The target is a DUF4873 domain-containing protein from Pseudonocardia.

Target sequence: MDEDDYAGPATVEVAGRELAVWARMVAVFEPTDGQTHWSGRLNSDHTLHELLDGSSTEITLRTTDGRATGKIGDPDPWGRYRVTGTGHPPFPPAPFPPAPVPLS

Starting nanobody, numbered sequentially along the chain: QVQLQESGGGLVQPGGSLRLSCAASGSIFRESAMGWYRQAPGKQRELVAAINLSGYISYADSVKGRFTISRDNAKNTVYLQMNSLKPEDTAVYYCTALNLITELQYWGQGTQVTVSS

Computed backbone of the complex, before any changes:
Amino acid sequence: MDEDDYAGPATVEVAGRELAVWARMVAVFEPTDGQTHWSGRLNSDHTLHELLDGSSTEITLRTTDGRATGKIGDPDPWGRYRVTGTGHPPFPPAPFPPAPVPLS
Amino acid sequence: QVQLQESGGGLVQPGGSLRLSCAASGSIFRESAMGWYRQAPGKQRELVAAINLSGYISYADSVKGRFTISRDNAKNTVYLQMNSLKPEDTAVYYCTALNLITELQYWGQGTQVTVSS
Repeated sequence: MDEDDYAGPATVEVAGRELAVWARMVAVFEPTDGQTHWSGRLNSDHTLHELLDGSSTEITLRTTDGRATGKIGDPDPWGRYRVTGTGHPPFPPAPFPPAPVPLS
Repeated sequence: QVQLQESGGGLVQPGGSLRLSCAASGSIFRESAMGWYRQAPGKQRELVAAINLSGYISYADSVKGRFTISRDNAKNTVYLQMNSLKPEDTAVYYCTALNLITELQYWGQGTQVTVSS
């Protein structure tokens, strides 16, 4: 079961524009390089398609609780964009470790 | 209850045209990207065309310029206009819906398209 650390609204800054998107993102600490890697997928906006030329582009991704720069690549056939970054993610980190949350 | 229902398949000569339709429940249609896959005998299912809620459209390279996907939001229906059909287009065509937020995916039962002399 895929469980994202963040699922919700975000803002993409690219080419002098800000665009609202829906983002699903995860962050994973990688022991081999000692860094946190984060990645996600963004639902497309037709404006985002117009700003991207099909090559990898640096973007800023923001949520209410964080911001980070990352790289955005080609969309998949459904128009979802994959973003990746290294270091502090643009969303709050998951609690440590994720604990079962009792329903009350 | 039927979630996706394809129609419009049939037998057609090379160079001919067909229009496939897929009617979806309103809740699935409003929340989903819509698409068409096809599967020929002995082959893996492949994505042919997709159209998402923001208007992004994609096509398989083998159909670009010949097929057109569109959606009619008032009828909760997605269409695949298939022109200049070739024998290699022969397959069962499946409608699919993908909710891009929840990532749930729905499939129709398929409609046969046969392109033959």

Every structure and binding effect described here comes from computation, not measurement.

## Round 1: S54N

Is the S54N variant predicted to bind worse than the starting design? No, far better, and the change is kept. In CDR2, serine only grazes the target loop around S44. Asparagine hydrogen bonds to the backbone of target S44 and rests against D45, H46 and T47. Its longer polar side chain probably bridges a gap that serine leaves open.

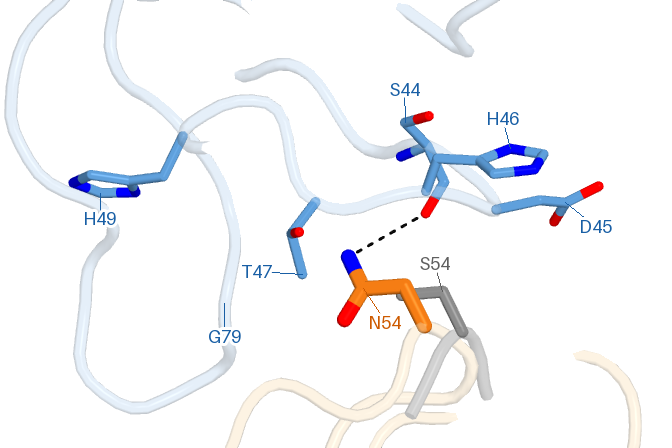
S54N beside target S44, D45, H46 and T47, with the old side chain gray, the new one orange and target residues blue. Throughout, dashed lines are the polar contacts of just the one model drawn; the text counts only contacts that most of the models share.

## Round 2: G35S

Would one expect G35S to bind less well than the best design so far? Yes, much weaker binding is predicted, so glycine stays. This CDR1 position lies just within reach of target W78. With serine, no reliable binding arrangement emerges, perhaps because even a small side chain crowds the space around the tryptophan.

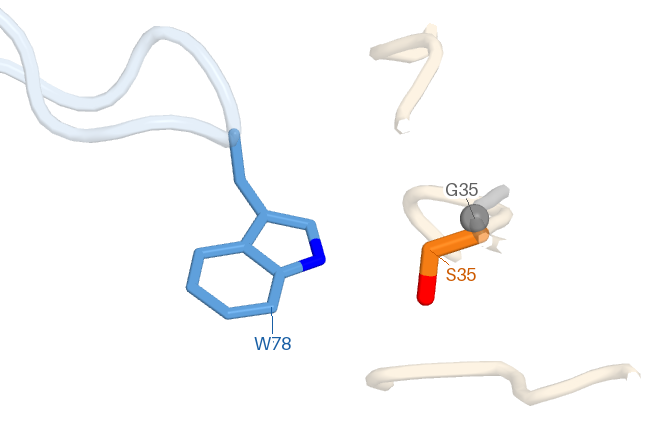
G35S near target W78.

## Round 3: N54H/I101N/T102W

Is predicted binding worse or better with N54H/I101N/T102W? Far worse, and the changes are dropped. Histidine loses asparagine's hydrogen bond to target S44. In CDR3, N101 keeps isoleucine's contacts and adds a hydrogen bond to target N43, while W102 lies against target W22, where threonine merely brushed R24. Binder E103 also loses its salt bridge to target R41. The losses seem to outweigh the gains, though no single change can be blamed.

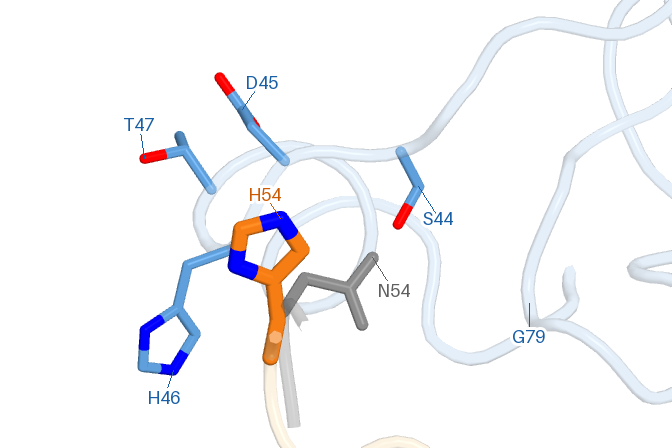
N54H beside target S44, D45 and H46.

## Round 4: G35V

Can G35V out-bind the best design so far in the prediction? No, it falls far short and is discarded. Glycine's light touch on target W78 gives way to an uncertain complex. Small polar serine and branched nonpolar valine now share an outcome, suggesting a lack of room for a side chain here.

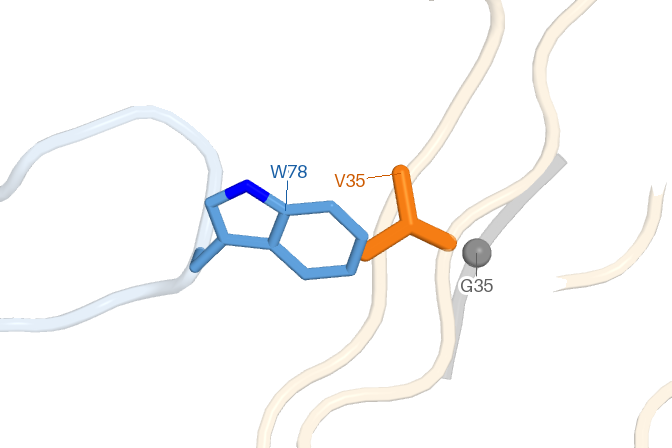
G35V near target W78, laid onto the earlier design's pose.

## Round 5: A50L

What is the modelled outcome of A50L? A large reduction in binding, so alanine stays. This CDR2 alanine sits against target W78. Leucine touches both W78 and P77, but binder framework residue L47 loses its contact with W78. The extra bulk probably disturbs an already snug fit.

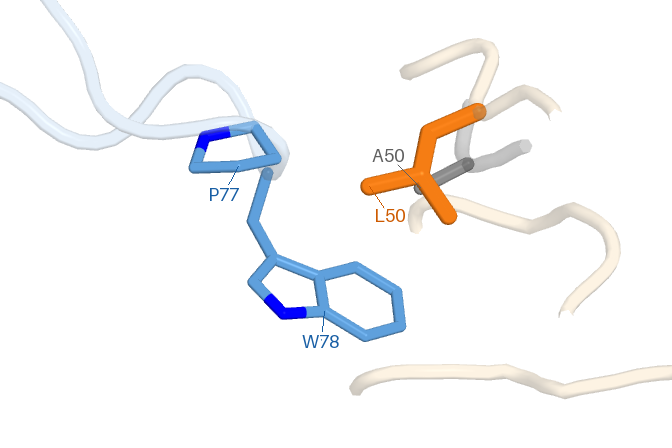
A50L beside target P77 and W78.

## Round 6: Y56H/L100S/E103S

Is it true that Y56H/L100S/E103S is predicted to bind less tightly? It is, by a wide margin, and the set is dropped. Before, binder Y56 in CDR2 lay against target P75 and G79, while in CDR3 L100 met target N43 and R80, and E103 formed salt bridges with target R41 and R80. The variant cannot be placed with confidence. Removing nonpolar surface and a complementary charge together may cost too much.

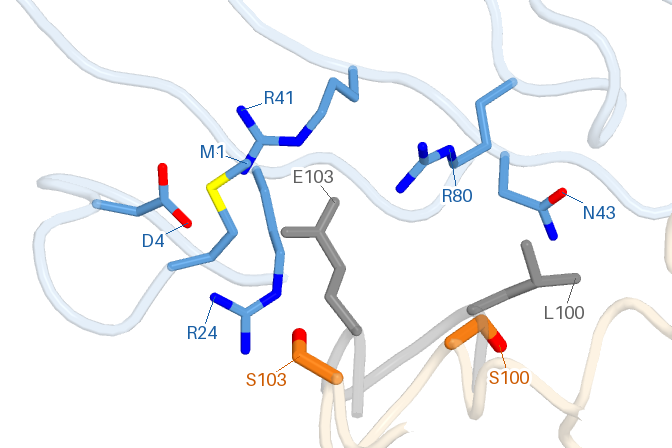
E103S and L100S near target R24, R41, N43 and R80, laid onto the earlier design's pose.

## Round 7: T102V

Is T102V going to bind worse, according to the prediction? Yes, far worse, so threonine remains. It only skims target R24, and valine has nearly the same shape, yet the variant has no dependable bound position. The contacts do not explain this.

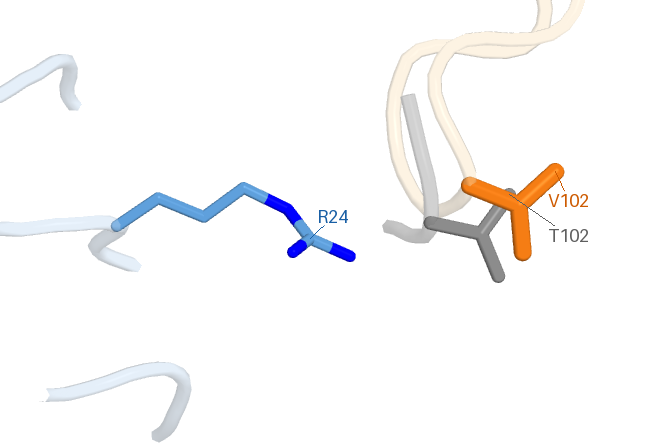
T102V near target R24.

## Round 8: N54Y

Is N54Y expected to bind less well than the best design so far? Yes, much weaker binding is predicted, and asparagine stays. Tyrosine leans on target S44 but gives up the backbone hydrogen bond and the contacts with D45, H46 and T47. As histidine hinted, a ring seems to suit this polar loop less than a compact amide does.

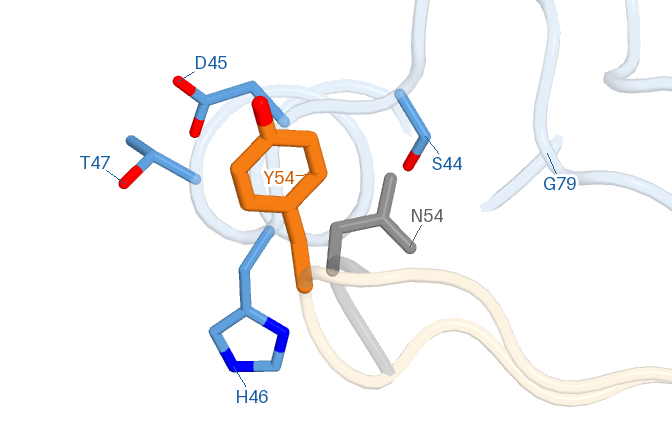
N54Y beside target S44, D45, H46 and T47.

## Round 9: S58N

Does S58N make modelled binding worse or better? Far worse, so it is set aside. In CDR2, serine both hydrogen bonds to the backbone of target P77 and nestles against that residue. Asparagine keeps only the bond, and binder L47 loses touch with target W78. Close contact with the proline may matter more than the hydrogen bond.

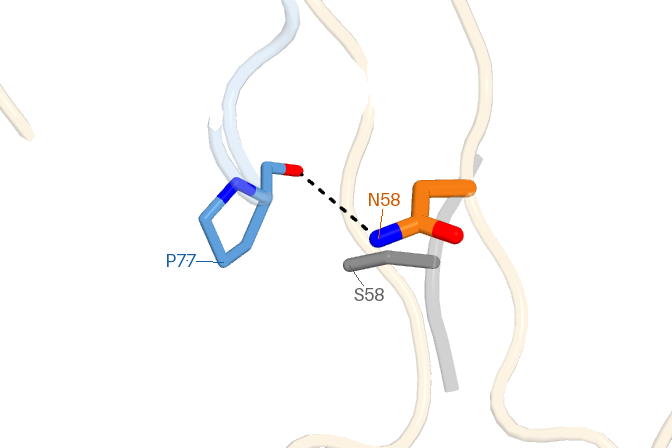
S58N beside target P77.

## Round 10: I101R

Can I101R beat the best design so far on predicted binding? Yes, it can, and it is carried forward. Like isoleucine, arginine lies against target W22 and makes backbone hydrogen bonds to W22 and R24. Nearby, binder E103 gains a salt bridge to target R24. Arginine's positive charge could favor the tryptophan ring, although its own contacts show no difference that explains the gain.

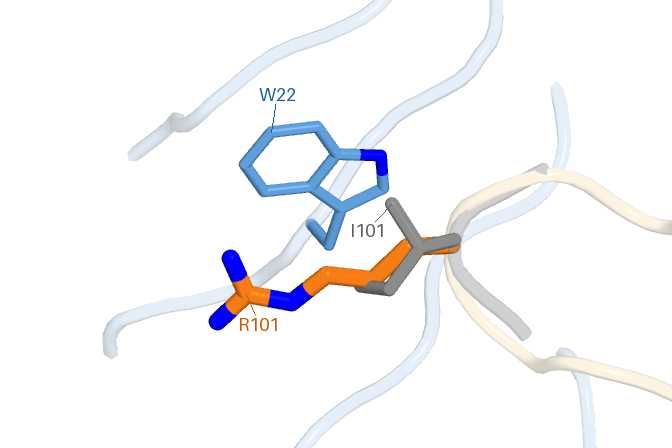
I101R beside target W22.

## Round 11: L53T/I57T/S58W

What does L53T/I57T/S58W do to computed binding? It brings an improvement, and all three CDR2 changes are kept. Positions 53 and 57 have no lasting target contact before or after. W58 gives up serine's hydrogen bond but still lies against target P77, and binder N52 gains contact with target G79. Aromatic rings often pair well with proline, which fits round 9, but the credit belongs to the set.

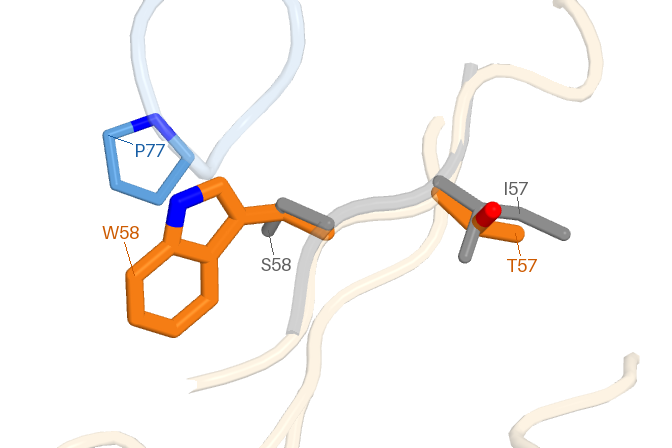
S58W and I57T, with target P77.

## Round 12: N52S/Y56I/E103R

Is it true that N52S/Y56I/E103R has lower predicted affinity? Yes, far lower, and none of the changes is kept. Binder N52, in CDR2, had hydrogen bonded to the backbone of target W78, Y56 had covered target H49, P75 and G79, and E103 had paired with target R41 and R80. The variant yields no convincing complex. A positive charge among those arginines is plausibly repelled, though the other changes may contribute.

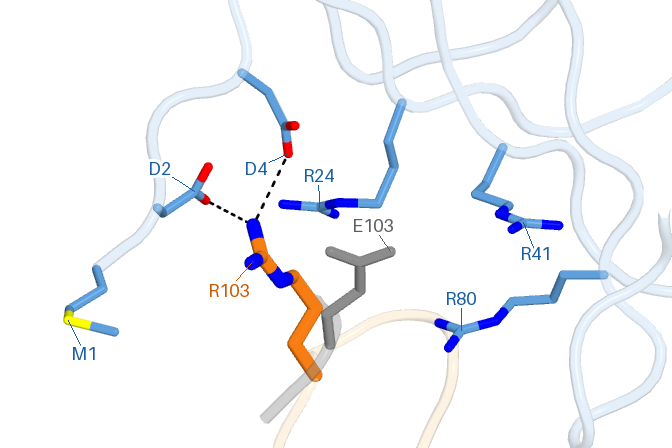
E103R near target D4, R24, R41 and R80.

## Round 13: Y56V

Is Y56V predicted to bind worse? Yes, worse, so tyrosine stays. Its broad ring spans target H49, P75 and G79, whereas valine makes no stable contact. Valine is probably too short to reach this surface.

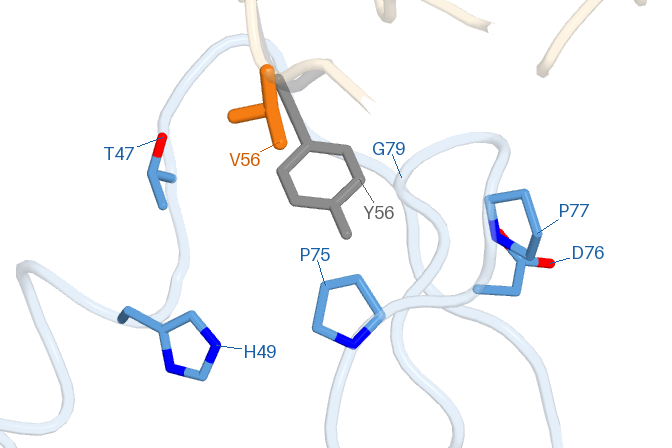
Y56V near target H49, P75 and G79.

## Round 14: L100V

Would one expect L100V to bind less well? Yes, weaker binding is predicted, and leucine is retained. Leucine touches both N43 and R80 on the target, but valine reaches only N43. Binder N52 also trades its contact with target G79 for a hydrogen bond to N43. Leucine's extra length likely lets it lie along the arginine.

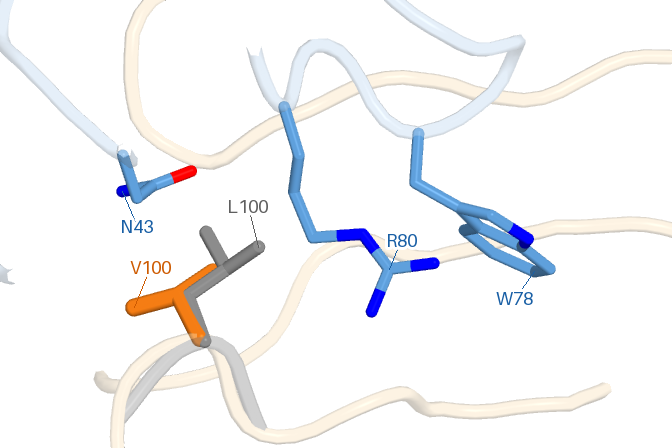
L100V beside target N43 and R80.

## Round 15: N52T

Is predicted binding worse or better with N52T? Far worse, so asparagine remains. It hydrogen bonds to the backbone of target W78 and touches G79, both of which threonine only grazes. Binder N54 also shifts its hydrogen bond from target S44 to D45, and binder Y56 leaves target P75. N52 may therefore help position its CDR2 neighbors.

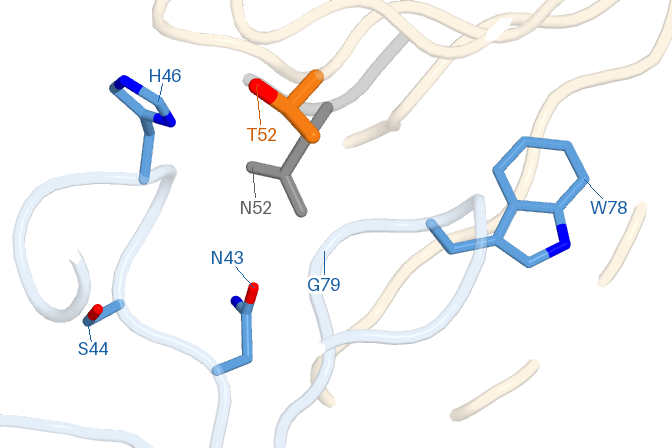
N52T near target S44, W78 and G79.

## Round 16: N52I/R101L/T102V

Can N52I/R101L/T102V come out ahead in modelled binding? No, it falls far behind and is discarded, with no trustworthy bound structure. Isoleucine's side chain cannot replace asparagine's hydrogen bond to target W78, and leucine removes the arginine beside target W22. T102V, near target R24, already fared badly alone, so the cause cannot be assigned.

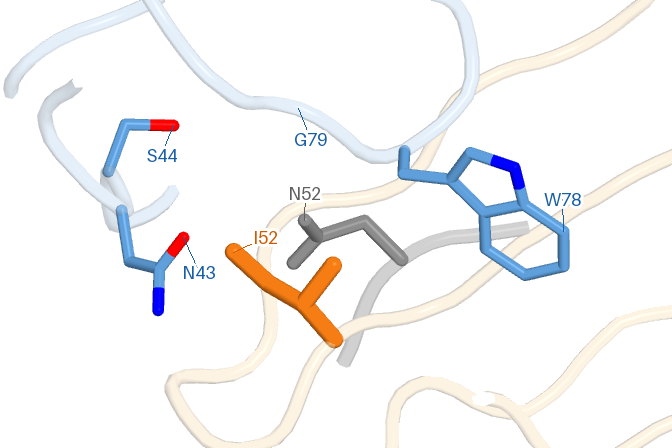
N52I near target W78 and G79.

## Round 17: A33Q/N54D/L98Y

What is the predicted result of A33Q/N54D/L98Y? A large reduction in binding, so the set is dropped. Binder A33 in CDR1 and L98 in CDR3 had both bordered target W78, while N54 had bonded to the backbone of target S44 and H46. The variant's placement is uncertain. Larger residues may crowd W78, and aspartate loses a hydrogen bond donor while bringing negative charge beside target D45.

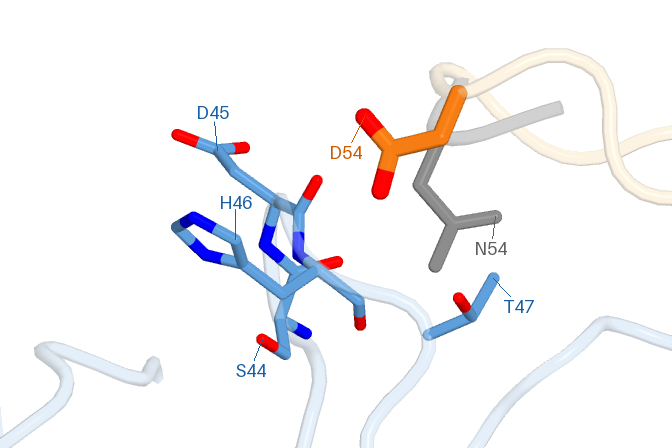
N54D near target S44, D45 and H46, laid onto the earlier design's pose.

## Round 18: Y56T

Is it true that Y56T binds less tightly in the prediction? It is, and tyrosine stays. Like valine, threonine loses the contacts with target H49, P75 and G79. Polar and nonpolar short side chains both fall behind, suggesting that reach is what counts.

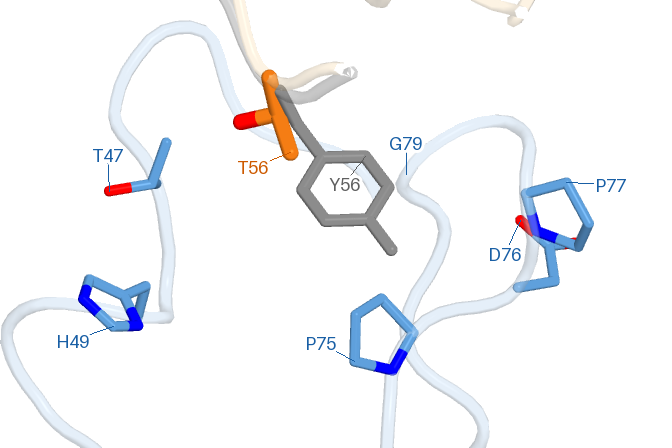
Y56T near target H49, P75 and G79.

## What this target favors

The best design overall carries L53T/S54N/I57T/S58W/I101R. Its interface is modelled with confidence, and it is predicted to bind far better than the start.

Final sequence: QVQLQESGGGLVQPGGSLRLSCAASGSIFRESAMGWYRQAPGKQRELVAAINTNGYTWYADSVKGRFTISRDNAKNTVYLQMNSLKPEDTAVYYCTALNLRTELQYWGQGTQVTVSS

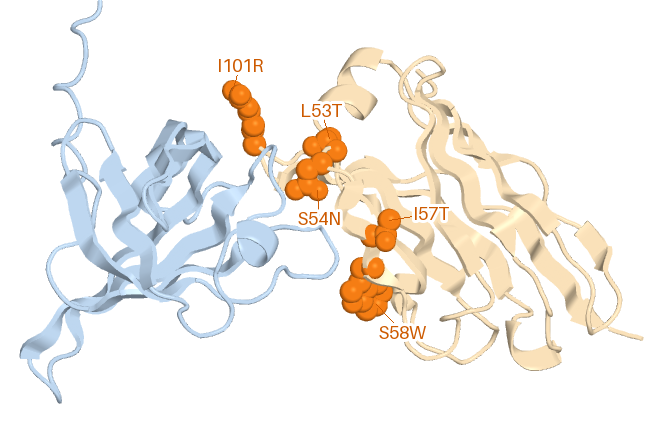
The final complex, with the target pale blue, the binder pale orange and the side chains that differ from the start as orange spheres.

The predictions favor a close fit around target W78, supplied by binder A33, Y37, L47, A50, T96 and L98, with glycine at 35 and no added bulk at 50. In CDR2 they favor asparagines at 52 and 54 for bonding to the target's loop backbones, a long aromatic side chain at 56, and contact with target P77 at 58, where tryptophan arrived as part of a set.

In CDR3 they favor leucine at 100 to reach target R80, arginine at 101 beside target W22, and threonine over valine at 102. An acidic residue at 103 appears to suit target R41 and R80, though it was never changed alone. The predictions argue against crowding W78, putting rings at 54, and shortening the side chains at 52, 56 or 100.